A phenylalanine in a loop of the target, a putative bacterial acetyltransferase, marks this binding site: an alanine and a tryptophan from the binder's first helix both rest against it. The site also includes several tyrosines and a helical stretch that mixes acidic and aliphatic side chains. The binder is a helical miniprotein of 66 residues.

Target sequence: MDRIPGKKTTGDRGGAPPPALRNGVRRSDAGAVRDIVSSTGLFRPDEIGIAVELVEERLRSGPASGYHFLFAERGDRILGYSCYGPVPLTLHCYDLYWIAVRKEAQGMGIGRMLLEHSEKAIAALGGRRVYIETSSRPIYLDTRRFYERNGYRAEAVLKEFYSPGDAKVIYVKALEQDDAEGEKVRR

Starting binder sequence: MTLAELWKRSDVDFSMLMKQRMEHLVGKAMARGEDVEPALREVRRMIKSGRTAEEIYSFVKERLGR

Co-folded model of the target and the binder:
């Protein structure tokens, strides 16, 4: 018997355990990534193809591909994933290439979980700064807000980079230094 | 000459992620010590001759991908 006096269950839609995280890739992940990215409705067919290509390159070349993955799983179902890797020609900068959560699983904190654990994995690899590139278009407003709520700041805006009215927005977060040195940075 | 300069001068409909991926491939090739200028000149010629985004993306992958 697990009921606690005074504990309410109304609105408890998350009775299922949180998803587990897996690093590494499997052959079946290419199909899962295709489905996840397609489900968002945000990406063109060629962009969905690029997401799949990154998985395939990791399968073919291993870590030397420069692509690292985390997958959020519930049972055999993949609910979301992230992809990150080192920025070429830098000592400790990383790009976060993708975070995508299956449409029906959004709003459950999975994106934040993937982001936080990607940052921890990057730090463990010696990464100190994480960069995220996105578009200034309105369709990406929620994406930009998500990063801002999670401690990223827009470091650069390259106006009309993609097309008129569509800038590249470069977000950055410094790892470990902010969390471990909050007092040191200020003092 | 950079890919960003080519994007600004192009009527070709590259997606945001195509541009990002091609920039990554160029950066990796440079990190390997490769001379990327011949590939960038060919991309410029392909844009000028009216090739599609998919054709140019395929060329970049074939020339600069490992």
């Amino acid at each position: 018997m697990d009921r606690i006096p005074g504990k309410k269950t109304t609105g408890d839609r998350g009775g299922a355990p949180p998803p587990a995280l897996r690093n590494g890739v499997r052959r079946s992940d290419a199909g899962a990534v295709r489905d996840i990215v397609s489900s968002t409705g945000l990406f063109r067919p060629d962009e969905i193809g690029i997401a799949v290509e990154l998985v395939e390159e990791r399968l073919r070349s291993g870590p030397a591909s420069g692509y690292h993955f985390l997958f959020a799983e519930r049972g055999d179902r993949i609910l979301g994933y992230s992809c990150y890797g080192p920025v070429p020609l830098t000592l400790h900068c990383y790009d976060l290439y993708w975070i995508a959560v299956r449409k029906e699983a959004q709003g459950m904190g999975i994106g934040r979980m993937l982001l936080e654990h990607s940052e921890k994995a990057i730090a463990a690899l010696g990464g100190r700064r994480v960069y995220i590139e996105t578009s200034s278009r309105p369709i990406y407003l929620d994406t930009r807000r998500f990063y801002e709520r999670n401690g990223y700041r827009a470091e650069a805006v390259l106006k009309e980079f993609y097309s008129p009215g569509d800038a590249k927005v470069i977000y950055v977060k410094a790892l470990e230094q902010d969390d471990a040195e909050g007092e040191k940075v200020r003092r | 000459m950079t890919l960003a300069e080519l994007w600004k001068r192009s009527d070709v409909d590259f997606s945001m992620l195509m541009k990002q991926r091609m920039e990554h491939l160029v950066g990796k090739a440079m990190a390997r010590g490769e001379d990327v200028e011949p590939a960038l000149r060919e991309v410029r010629r392909m844009i000028k001759s009216g090739r599609t985004a998919e054709e140019i993306y395929s060329f970049v992958k074939e020339r600069l991908g490992r």

All structures, and all judgments of whether a change helps or harms binding, are computed rather than measured. Each round makes replacements in the baseline, the best binder design up to that point.

Round 1 changes Ser15 to Lys and Met18 to Asp. Ser15, in the loop before the binder's second helix, hydrogen-bonds to target Asp46 and lies against Arg44 and Glu47. Met18, in that helix, touches target Asp46 and Ile50. With this pair, predicted binding comes out far weaker than for the baseline, which is kept. The variant cannot be placed reliably. A carboxylate beside target Asp46 is a plausible liability, but the two replacements are not separated.

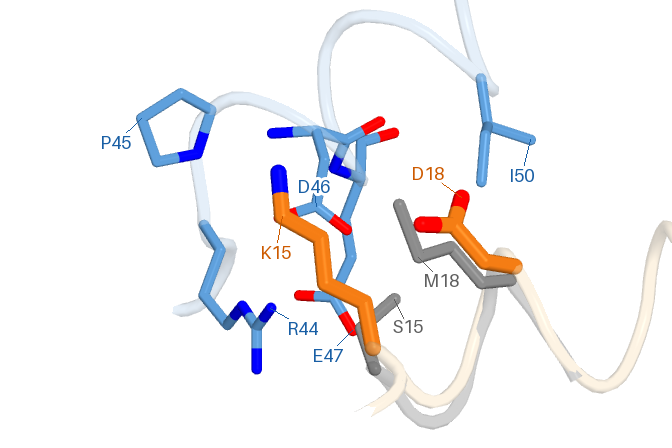
Ser15 to Lys and Met18 to Asp, overlaid on the earlier pose, with old side chains in gray, new ones in orange and target residues, including Arg44, Asp46, Glu47 and Ile50, in blue. In every panel, a dashed line is a polar contact in that particular model; some don't hold up in repeat predictions, and the text doesn't count them.

Round 2 changes Lys28 to Pro and Met30 to Phe, both in the second helix. Lys28 pairs with target Glu57 and bonds to the Ser65 backbone, while Met30 rests on target Leu89. The computed outcome is a greatly destabilized complex, and neither replacement is retained. No dependable binding geometry emerges. Proline lacks an amide hydrogen and may disrupt the helix, although the phenylalanine could also contribute.

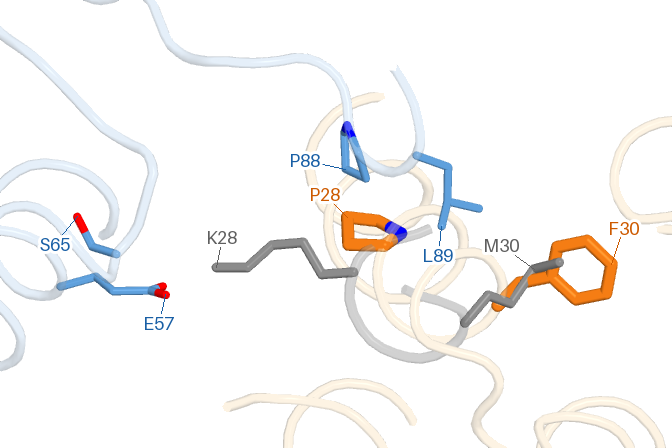
Lys28 to Pro and Met30 to Phe, overlaid on the earlier pose beside target Glu57, Ser65, Pro88 and Leu89.

Round 3 changes His24 to Tyr. This second-helix histidine hydrogen-bonds to target Tyr67 and Tyr97 and sits against Tyr67 and Pro88. Modelled engagement of the target persists about unchanged, so the baseline stands. The tyrosine contacts the same residues and bonds to the target's Ser65 backbone, but binder Arg21 and Lys28 lose their salt bridges to Glu57. Gains and losses may roughly cancel.

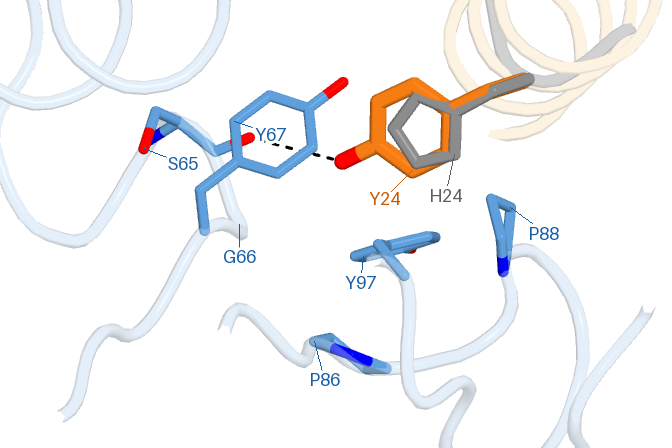
His24 to Tyr, with target Ser65, Tyr67, Pro88 and Tyr97.

Round 4 changes Met30 to Glu, replacing a side chain that leans on target Leu89. Grafting this onto the baseline greatly improves its predicted grip, and the variant becomes the new baseline. Glu30 itself makes no lasting contact with the target. Hydrogen bonds appear elsewhere, joining binder Trp7 to the target's Phe161 backbone, the binder's Leu17 backbone to Glu47, and binder Gln20 to Tyr162. Meanwhile, binder His24 loses some packing and Lys28 its salt bridge. The binder may settle slightly differently, but local contacts do not explain the gain.

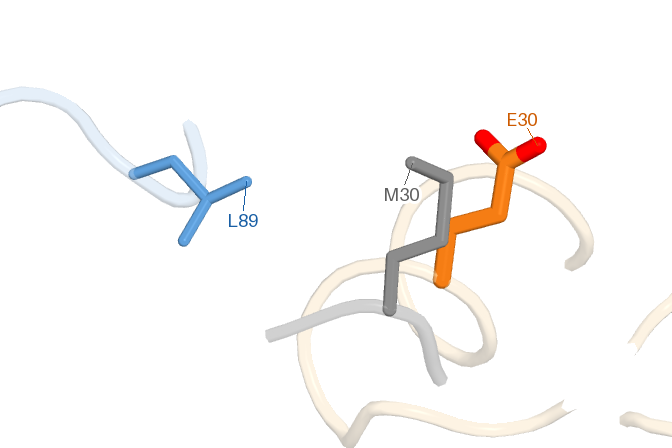
Met30 to Glu, with target Leu89.

Round 5 changes Ser15 to Asp and Lys28 to Arg. Ser15 still bonds to target Asp46, whereas Lys28 now only grazes target Ser65, Tyr67 and Pro88. The pair is expected to weaken binding severely and is dropped. The variant's position on the target is uncertain. An aspartate next to Asp46 and Glu47 would probably be repelled, though the arginine's share is unknown.

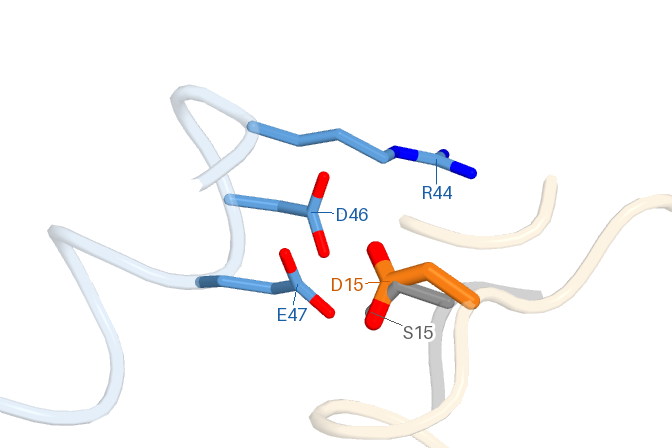
Ser15 to Asp, overlaid on the earlier pose beside target Arg44, Asp46 and Glu47.

Round 6 changes Met18 to Lys. In the baseline, the methionine lies against target Asp46. With lysine, computed binding comes out far weaker, and methionine stays. Lys18 forms a salt bridge with Asp46 and touches Ile50, yet backbone-mediated hydrogen bonds disappear at binder Trp7, Asp13 and Leu17. The new ion pair seemingly cannot repay the cost of partly burying a charge and disturbing those bonds.

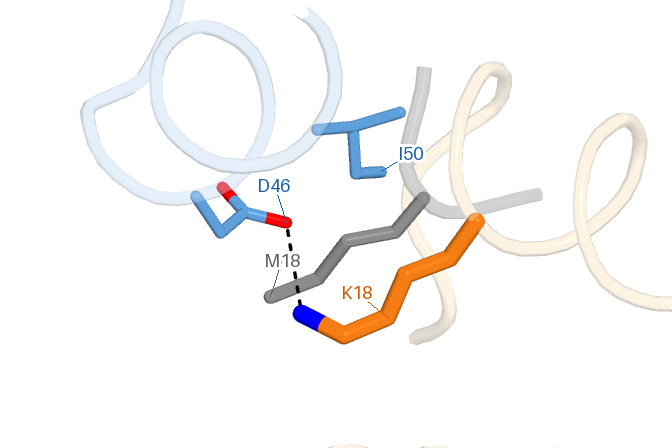
Met18 to Lys, with target Asp46 and Ile50.

Round 7 changes Lys8 to Arg and Leu25 to Met. Lys8, in the first helix, touches target Phe161, while Leu25, in the second, has no regular partner on the target. The predicted outcome is a complex of about the same stability, and the baseline is kept. Arg8 bonds to the Phe161 backbone and Met25 remains unengaged. New contacts with target Met1 may offset the lost bond from the binder's Leu17 backbone to Glu47.

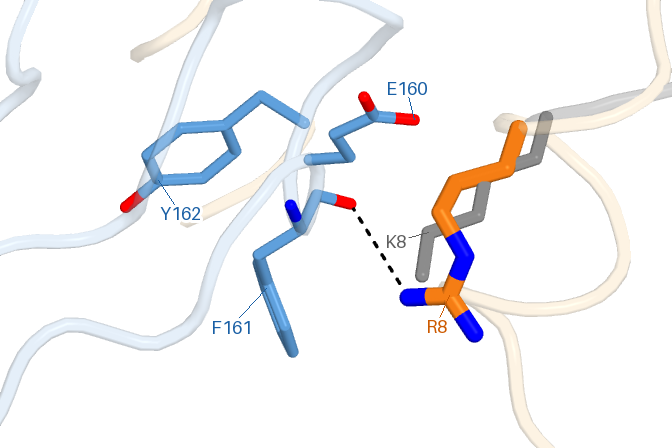
Lys8 to Arg, with target Glu160, Phe161 and Tyr162.

Round 8 changes Gln20 to Asp and Tyr57 to Arg. Gln20, in the second helix, rests on and bonds to target Tyr162. Tyr57, in the fourth, covers target Ile50 and Glu53 and bonds to the latter. Modelled engagement wanes, and the pair is set aside. Asp20 keeps the Tyr162 contacts and pairs with target Lys168, but also approaches Glu133. Arg57 pairs with Glu53. Repulsion from Glu133 and lost hydrogen bonds at binder Ser15 and Leu17 may outweigh the added salt bridges.

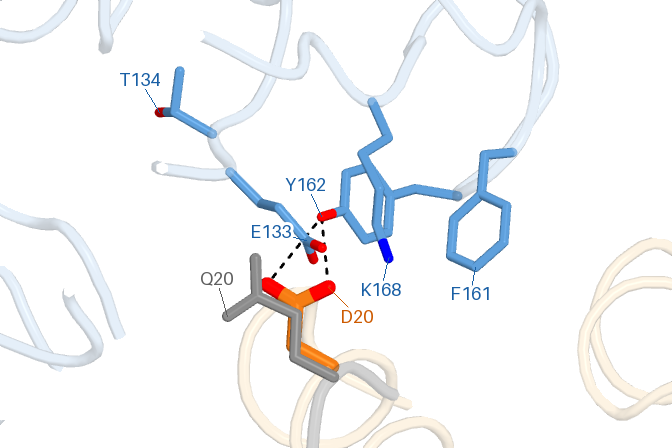
Gln20 to Asp, with target Glu133, Tyr162 and Lys168.

Round 9 changes Arg21 to Met and His24 to Arg in the second helix. Both old residues hydrogen-bond to target Tyr67; Arg21 also touches Ile50, and His24 touches Tyr97. Adding the pair to the baseline improves its computed grip, and both are carried forward. Met21 meets target Leu54 and Arg24 lies along Tyr97, with neither bonding to Tyr67. Nonpolar contact with Leu54 may suit this patch, but neither replacement can be credited alone.

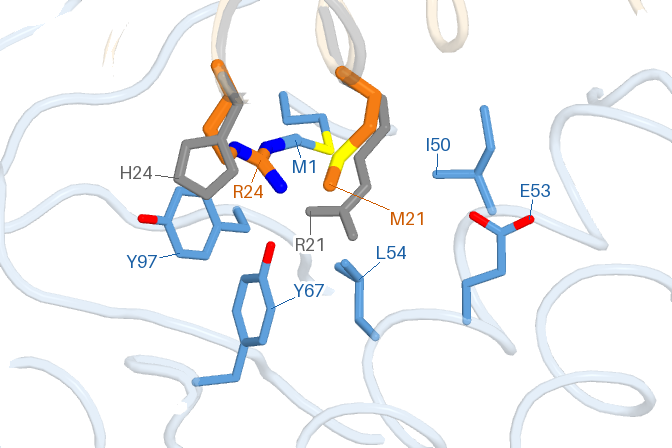
Arg21 to Met and His24 to Arg, with target Ile50, Leu54, Tyr67 and Tyr97.

Round 10 changes Leu17 to Ala and Gly27 to Ala, also in the second helix. Leu17 contacts target Met1, Phe43, Glu47 and Trp98, whereas Gly27 has no consistent contact. The prediction is that binding strengthens, and this variant becomes the baseline. Ala17 retains only Glu47, including the backbone hydrogen bond, and Ala27 brushes target Pro88. Binder Met18 regains Ile50. The smaller residue at 17 may let the helix seat more comfortably, and alanine generally stabilizes a helix relative to glycine.

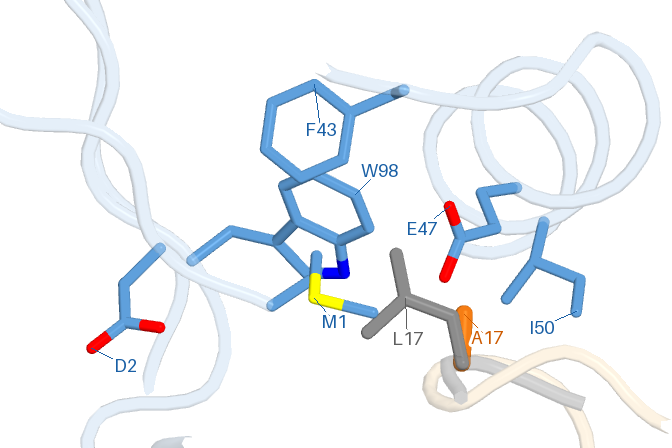
Leu17 to Ala, with target Met1, Phe43, Glu47 and Trp98.

Round 11 changes Met21 to Phe at the contact with target Leu54. With phenylalanine, predicted binding comes out far weaker than for the baseline, so Met21 remains. The ring reaches both Ile50 and Leu54, and contacts alone do not account for the decline. A rigid, bulky group may fit poorly where flexible methionine adapts.

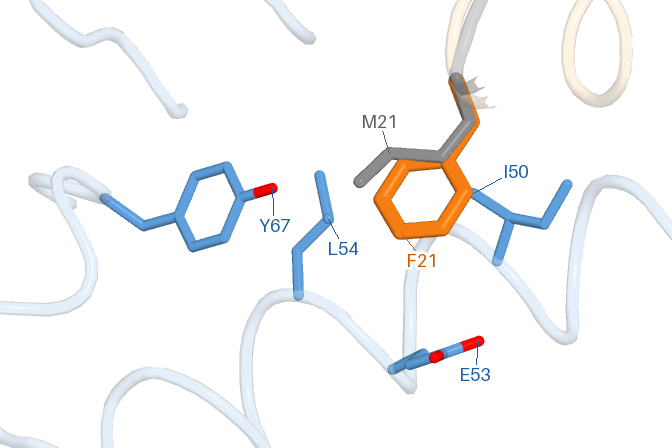
Met21 to Phe, with target Ile50, Glu53, Leu54 and Tyr67.

Round 12 changes Ala17 to Leu, where the alanine touches only target Glu47. The computed outcome is a less stable complex, and alanine is retained. Leucine recovers target Phe43 and Trp98 and keeps the backbone bond, so its cost may lie in crowding. Because binder Ala27 is unchanged, this comparison isolates a preference for alanine at 17.

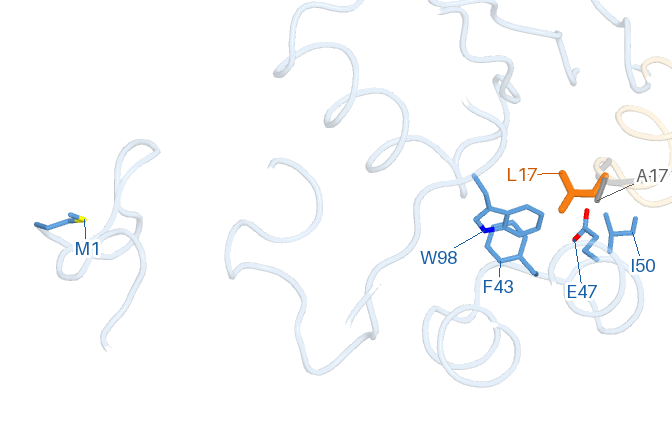
Ala17 to Leu, with target Phe43, Glu47 and Trp98.

Round 13 changes Asp13 to Leu and Ala17 to Leu. Asp13, in the binder's loop, holds target Arg44 through a salt bridge and a backbone hydrogen bond, and Ala17 bonds to target Glu47. Predicted engagement falls sharply, leaving the baseline in place. No trustworthy arrangement of the complex is found. The decline exceeds that for Leu17 alone, which suggests that the pairing with Arg44 matters.

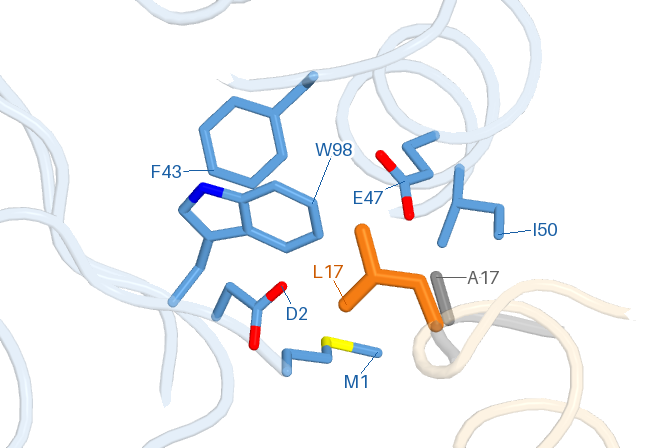
Ala17 to Leu, with target Met1, Asp2, Phe43, Glu47 and Trp98.

Round 14 changes Ala17 to Leu and Lys28 to Glu. Ala17 sits on target Glu47, and Lys28 skims target Ser65, Tyr67 and Pro88. Grafting these onto the baseline greatly loosens its modelled grip, and neither is kept. Leu17 again reaches Phe43 and Trp98, Glu28 only grazes Pro88, and binder Met18 loses Ile50. Glutamate appears to add to the leucine's cost, perhaps by bringing negative charge toward an already acidic surface.

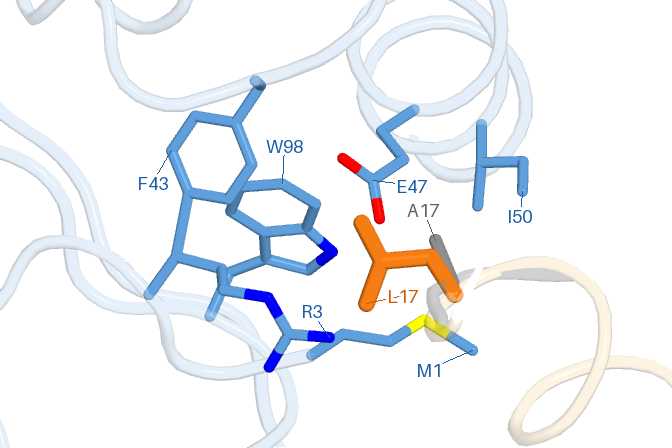
Ala17 to Leu, with target Met1, Arg3, Phe43, Glu47 and Trp98.

Round 15 changes Ala4 to Thr and Lys19 to Val. Ala4, in the first helix, touches target Phe161. Lys19, in the second, lies along target Tyr162 and bonds to its backbone. Binding is expected to weaken, and the baseline stands. Thr4 still meets Phe161, but Val19 scarcely reaches that loop. Binder Trp7 also loses its hydrogen bond there, and Gln20 its packing. Short, branched valine is a plausible cause, though threonine may contribute.

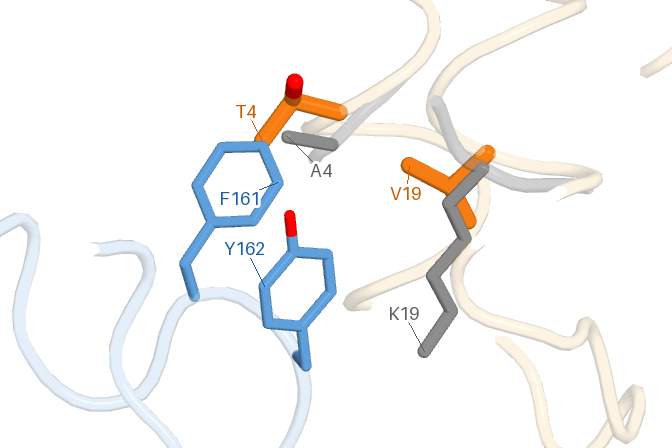
Lys19 to Val and Ala4 to Thr, with target Phe161 and Tyr162.

The best design overall comes from round 10 and is predicted to bind far better than the start. It carries Leu17 to Ala, Arg21 to Met, His24 to Arg, Gly27 to Ala and Met30 to Glu.

Final binder sequence: MTLAELWKRSDVDFSMAMKQMMERLVAKAEARGEDVEPALREVRRMIKSGRTAEEIYSFVKERLGR

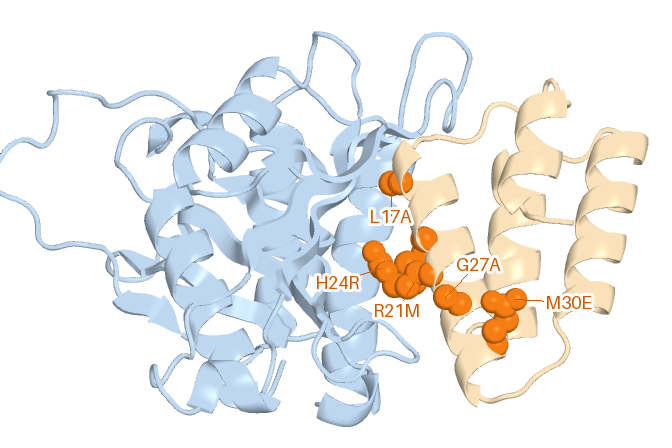
The whole final complex, with the target in pale blue, the binder in pale orange and side chains that differ from the start as orange spheres.

The predictions favor a binder that holds both the target's Phe161–Tyr162 loop and its stretch from Arg44 to Leu54. Binder Ala4, Trp7, Met16, Lys19 and Gln20 supply packing and hydrogen bonds at the aromatic loop. Along the other stretch, the favored binder has an acid at 13 for Arg44, a small hydroxyl side chain at 15 for Asp46, alanine at 17 against Glu47, and flexible nonpolar methionines at 18 and 21 for Ile50 and Leu54. Binder Tyr57 and Lys61 engage target Glu53, while position 24 accommodates several sizeable side chains beside target Tyr97. Glutamate is preferred to methionine at 30, despite lacking a stable partner.

The predictions disfavor charge at binder position 18, leucine at 17 and phenylalanine at 21. On the less certain evidence of paired replacements, they also disfavor charge at 15, an acid at 20 or 28, proline in the second helix, and the loss of Asp13 or Lys19. On this target, an added salt bridge or a larger side chain can make new contacts while predicted binding still declines.